# Fitting a minibinder to a bacterial DinB family protein

The target is a bacterial protein of the DinB family, and the sequence used here may be just one domain of it.

Target sequence: MSKEWIVKAMDMAFQEGKGLWADSLVDVIKDLTSEQAKWKPEGKDINSIWEIVNHIISGKKFILSALEGKKPTYQEEKGEGVSWEDTVKQLKDTHEKIMSLLKEKSINLDDKIPEEDSTWGEMLFGVLAHDCYHLGQIVILRGLQGIE

The site is largely helical and nonpolar. It takes in the target's N-terminal stretch from M1 to A13, a loop carrying W21, and the helical surface from E122 to L144. The binder is a 94-residue minibinder that meets it with helices 1, 2 and 4.

Starting binder: SRELIKKARYAAFANLAYIVVEGGPDTPEEFKAYLKLIVKIMAKKSNKVTDEDIERTAEEALEKFQEYSDGKISKEELVKRLEEILDPFLDAML

Predicted structure:
Amino acid sequence: MSKEWIVKAMDMAFQEGKGLWADSLVDVIKDLTSEQAKWKPEGKDINSIWEIVNHIISGKKFILSALEGKKPTYQEEKGEGVSWEDTVKQLKDTHEKIMSLLKEKSINLDDKIPEEDSTWGEMLFGVLAHDCYHLGQIVILRGLQGIE
Amino acid sequence: SRELIKKARYAAFANLAYIVVEGGPDTPEEFKAYLKLIVKIMAKKSNKVTDEDIERTAEEALEKFQEYSDGKISKEELVKRLEEILDPFLDAML
């Protein structure tokens, strides 16, 4: 798998209108109100769409720190005091920083990430798969609210 | 809500299936590693899925990918078979 291939695939799964066979991540959140994003089904202990997006941001920030040459520590994004609109902006900004660094840096996908058990290729594919998995959860939560 | 689950499965896997079919992994080992990662992510909230289940599922998916690479099945058949192989793990998405 080439770096150019994984970068294209990561962006296709994320960016508005770029999903080939299904909607992208941005497509399923861009028109939600804050009320729809914070909604939870009654009697269930599951994350809202807003909480899922904050969780996605947390994973992307971890990868971003690793790409910046820092020793990343995982910290769950709480989103306290941040509007839904700014949460979506933060998601997009974080993704674009990752894409920019991947295009700019000379990364060998077969190299192990320092202090991790995975290669860069495995980590980047993991980010892509993570986005797709959570996209599915968001689609379920949209459907439970009657949102197309 | 069975149709909603099907829609969610399609949304989660259509772009991944496209990536796998259009030449993502270079080797059988790379393909299997990526499939195992997908299954681990999908089974995250399940305490019933074992490492052995994940390994077996990745091996089944790898077999279908090799059949496709050998020209024995079409691209459309590969996607259908990958969806079927991964289907038991989609029910745990919530």

All structures and outcomes here are computed, and none comes from a binding experiment. Each variant mutates the binder and is compared with the template, the best design up to that point.

## L4E and E22R

Q: Binder L4 rests on target I140, G143 and L144, while E22 packs and hydrogen-bonds against target W5. What do L4E and E22R do?

A: The variant ranks worse, and the model cannot place it with confidence. Putting a charge against a nonpolar patch may be costly, though either mutation could be responsible.

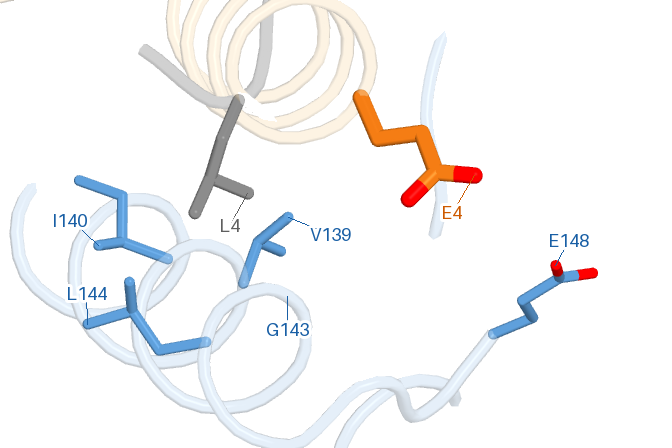
L4E near target V139, I140, G143 and L144, with the old side chain gray, the new one orange and target residues blue. Dashes in these pictures mark polar contacts in a single prediction; the text counts only contacts that most of the models share.

## I38M and V79L

Q: Binder I38 touches target F125, and V79 touches target W21. How do I38M and V79L fare?

A: The calculation favors them, and this becomes the template. Both keep their aromatic partners, and binder V20 now reaches F125 too. Longer nonpolar side chains may fit these rings more snugly.

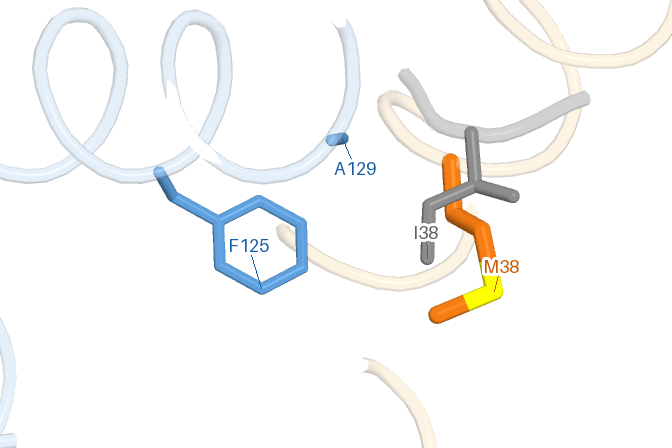
I38M beside target F125 and A129.

## K7R and N15K

Q: Binder K7 lies on target V139, and N15 hydrogen-bonds to the target's loop backbone from L20 to D23. What follows from K7R and N15K?

A: Predicted binding is far weaker, with no reliable pose. K7R is conservative, so suspicion falls on lysine, which is longer than asparagine and cannot copy its amide bonding.

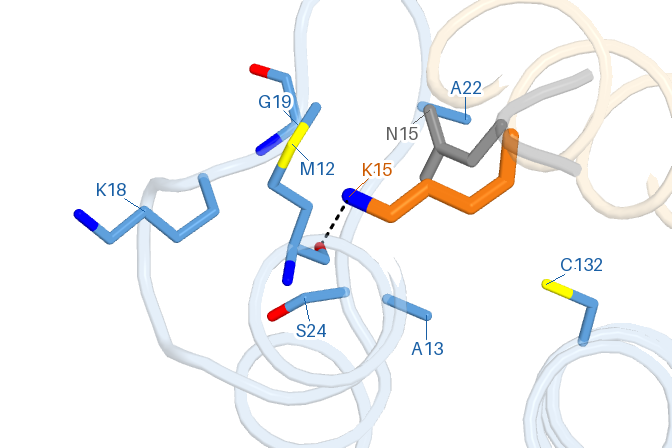
N15K among target M12, K18, G19, A22 and C132.

## I19V and G23V

Q: Binder I19 packs against target W5, A9 and L128, while G23 only grazes target M1 and W5. What about I19V and G23V?

A: The modelled interaction gets weaker. V19 keeps its packing partners and V23 meets W5, but binder E22 leaves W5 and E30 loses its hydrogen bond to target M1. In this pose, the added bulk at 23 may displace its neighbors.

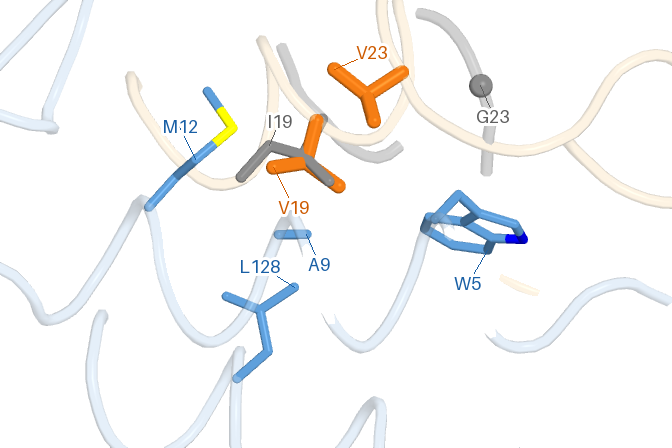
I19V and G23V with target W5, A9, M12 and L128.

## N15K, I19V and G23V

Q: Binder N15 holds the target's W21 loop, and I19 and G23 sit by target W5. What if N15K joins I19V and G23V?

A: This ranks far worse than the template and yields no trustworthy pose. The valines alone still docked, which points to the lysine.

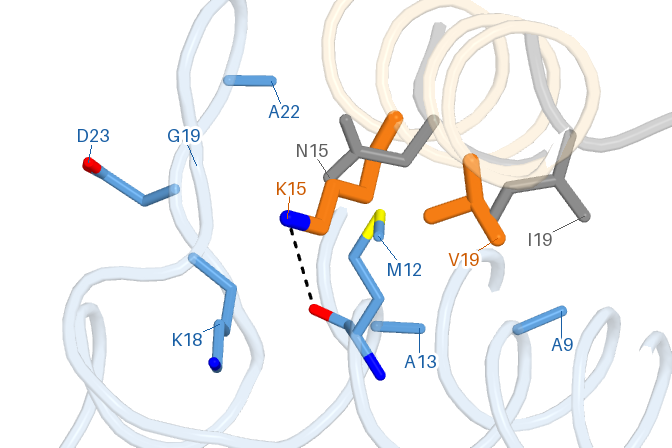
N15K and I19V near target A9, M12, G19 and A22.

## R9F, N15K and M42L

Q: Binder R9 has no consistent partner, N15 bonds to the target loop, and M42 touches target Y133. How do R9F, N15K and M42L perform?

A: The calculation strongly disfavors them and settles on no pose. N15K is again a likely cause, so little can be said about the other mutations.

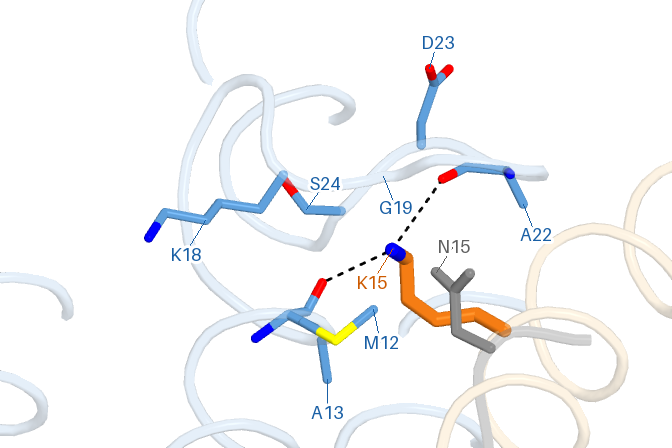
N15K beside target K18, G19, A22 and D23.

## Y18F and L79F

Q: Binder Y18 contacts target L20 and W21, and L79 also contacts W21. What is the effect of Y18F and L79F?

A: By the model, this variant is less likely to bind. Both phenylalanines keep those partners, but packing on target W5, E122 and Y133 thins elsewhere. The missing hydroxyl or the bulkier ring at 79 could be nudging the binder.

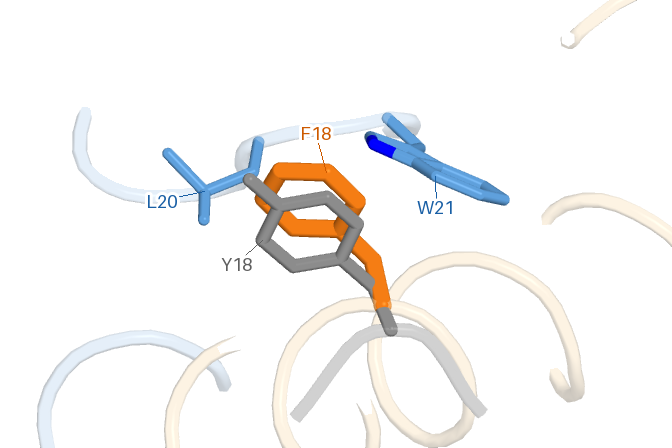
Y18F against target L20 and W21.

## Y18F and G23D

Q: With binder Y18 on target L20 and W21, and G23 at the fringe of target W5, how does Y18F do alongside G23D?

A: It ranks worse. F18 keeps its contacts and D23 meets W5, but backbone hydrogen bonds involving target W5 and M1 disappear. Aspartate may suit this nonpolar corner poorly, although Y18F is common to this setback and the previous one.

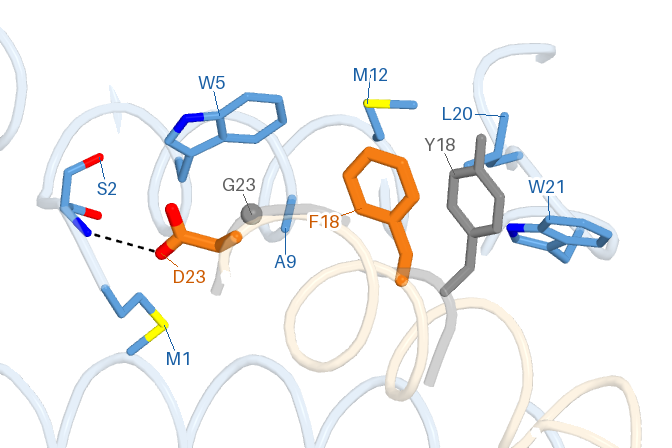
Y18F and G23D with target M1, W5, L20 and W21.

## E22Y and G23R

Q: Binder E22 leans on target W5, which G23 hardly reaches. What comes of E22Y and G23R?

A: Predicted binding drops sharply, and the placement is uncertain. Two large side chains may overcrowd the end of helix 1.

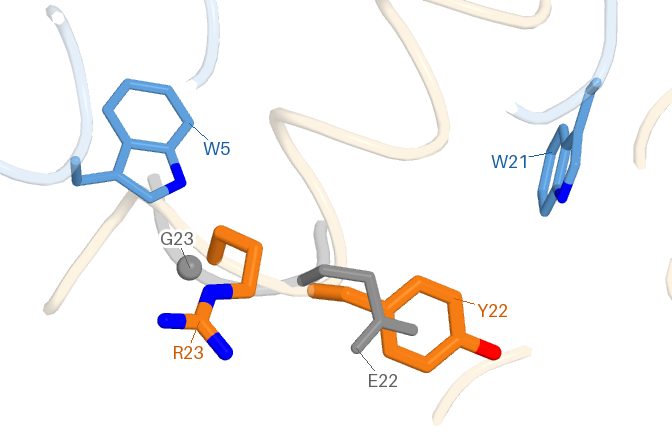
G23R and E22Y near target W5 and W21.

## L4R and L37R

Q: Binder L4 covers target I140, G143 and L144, and L37 meets target E122 and F125. Where do L4R and L37R lead?

A: The variant ranks far worse, without a dependable pose. Arginine could in principle pair with E122, but charging both leucine positions probably sacrifices nonpolar packing.

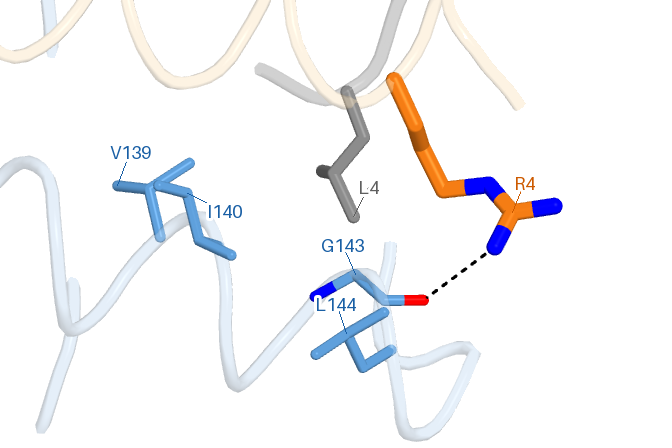
L4R beside target V139, I140, G143 and L144.

## Y10R and L79M

Q: Binder Y10 and L79 both pack on target W21. How does the model take Y10R and L79M?

A: The modelled interaction gets stronger, making this the template. Both still touch W21, and R10 hydrogen-bonds to its backbone. Binder N15 gives up loop hydrogen bonds and meets target C132. Flexible side chains may adapt well around the tryptophan, whose ring can attract arginine's charge.

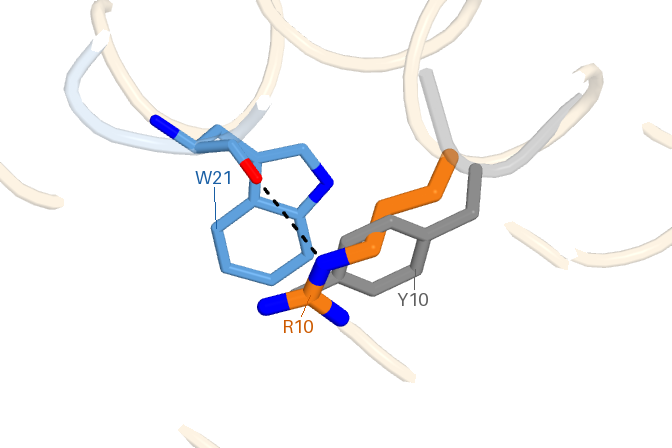
Y10R next to target W21.

## A11I, L37M and K44R

Q: Binder A11 touches target L135, L37 touches target E122 and F125, and K44 hydrogen-bonds to target H55. What happens with A11I, L37M and K44R?

A: This ranks better and is carried forward. The pose shifts: I11 lies on target G136 and V139, M37 spans target M1 and F125, and R44 has no lasting partner. Binder L16 gains target L128, A129 and C132. Isoleucine may fill the hollow over the glycine, though the gain belongs to the set.

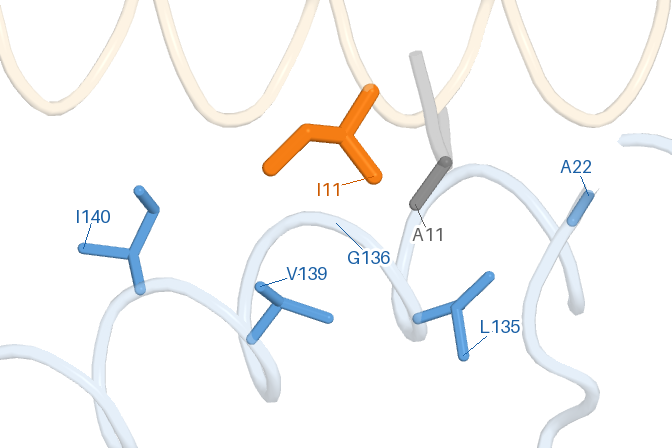
A11I among target L135, G136, V139 and I140.

## I11V and E76D

Q: Binder I11 sits on target G136 and V139, and E76 on target W21. What results from I11V and E76D, each a carbon shorter?

A: The variant is much less likely to bind, by the model. V11 keeps G136 but loses V139, and D76 loses its hold on W21. Reach seems to matter at one or both positions.

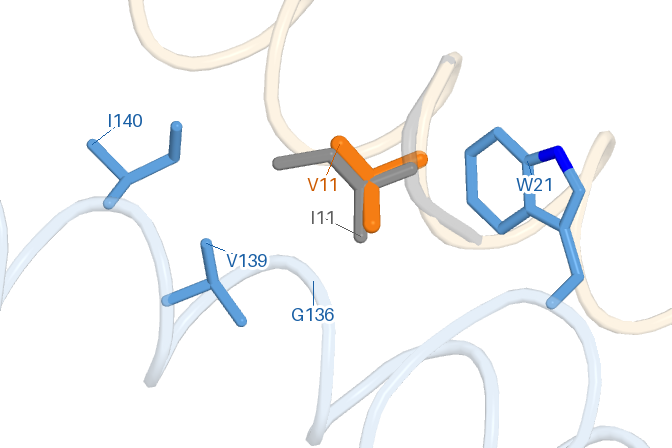
I11V near target G136, V139 and I140.

## I19V and G23V on the current template

Q: Binder I19 now packs against target A9, M12, A13 and L128, and G23 makes a backbone hydrogen bond with target W5. How do I19V and G23V fare here?

A: Predicted binding is stronger, and the pair enters the template. V19 keeps its partners, while V23 nestles among target W5, K8, A9 and M12. Binder G24 takes over the bond to W5, and E30 bonds to target M1 again. These same mutations ranked worse earlier, so the shifted pose has probably made room for V23.

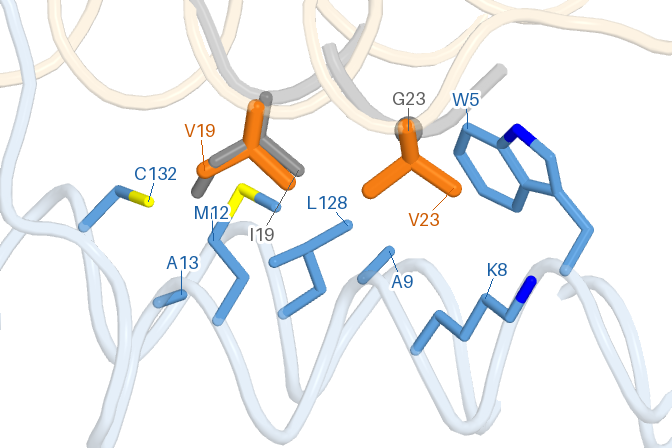
I19V and G23V with target W5, K8, A9, M12 and L128.

## L16A and M79L

Q: Binder L16 contacts target F125, L128, A129 and C132, and M79 contacts target W21. What do L16A and M79L bring?

A: The modelled interaction gets much weaker. A16 touches only C132, while L79 stays on W21. Leucine at 79 served in an earlier template, so a cavity at 16 is the likelier cause.

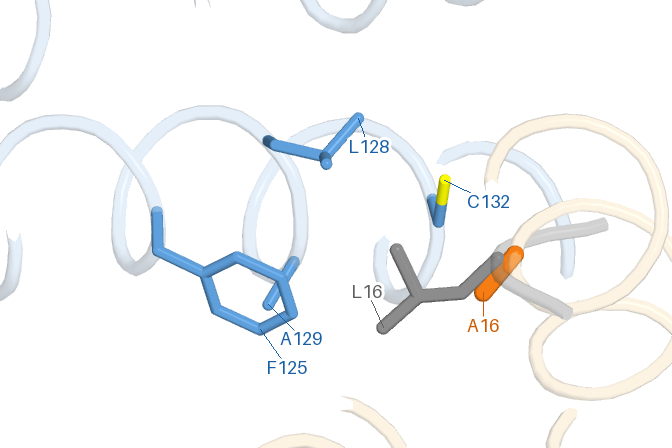
L16A facing target F125, L128, A129 and C132.

## The best design

The best design carries Y10R, A11I, I19V, G23V, L37M, I38M, K44R and V79M. It ranks far better than the start, with a confidently predicted interface.

Final binder: SRELIKKARRIAFANLAYVVVEVGPDTPEEFKAYLKMMVKIMARKSNKVTDEDIERTAEEALEKFQEYSDGKISKEELMKRLEEILDPFLDAML

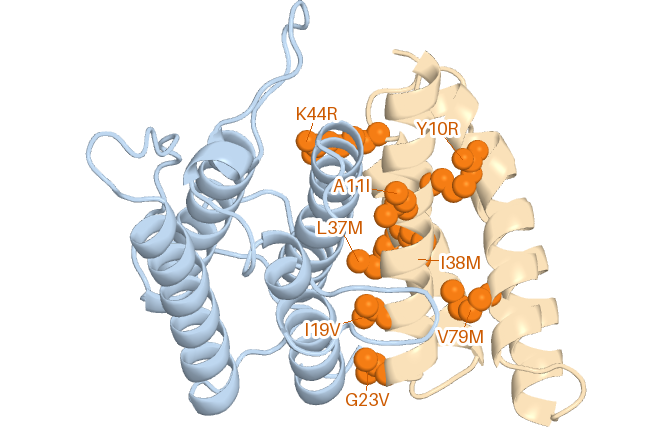
The final complex, with the target pale blue, the binder pale orange and side chains that differ from the start as orange spheres.

## What this target wants

The predictions favor a nonpolar stripe along binder helix 1: leucine at 4 for target I140 and L144, isoleucine at 11 over G136 and V139, and leucine at 16 against the patch from F125 to C132. Valines at 19 and 23 suit the target's N-terminal helix, but are favored only after the pose shifts.

Binder Y34, M37, I41 and M42 extend the packing across target F125, A129 and Y133. Around target W21, the favored arrangement is tyrosine at binder position 18, glutamate at 76 and methionine at 79, with a compact asparagine at 15 beside the loop.

The calculation argues against lysine at binder position 15, charges at 4, 23 or 37, and shorter side chains at 11, 16 or 76. Most of that evidence comes from combined mutations, so each single position is less certain than the overall pattern.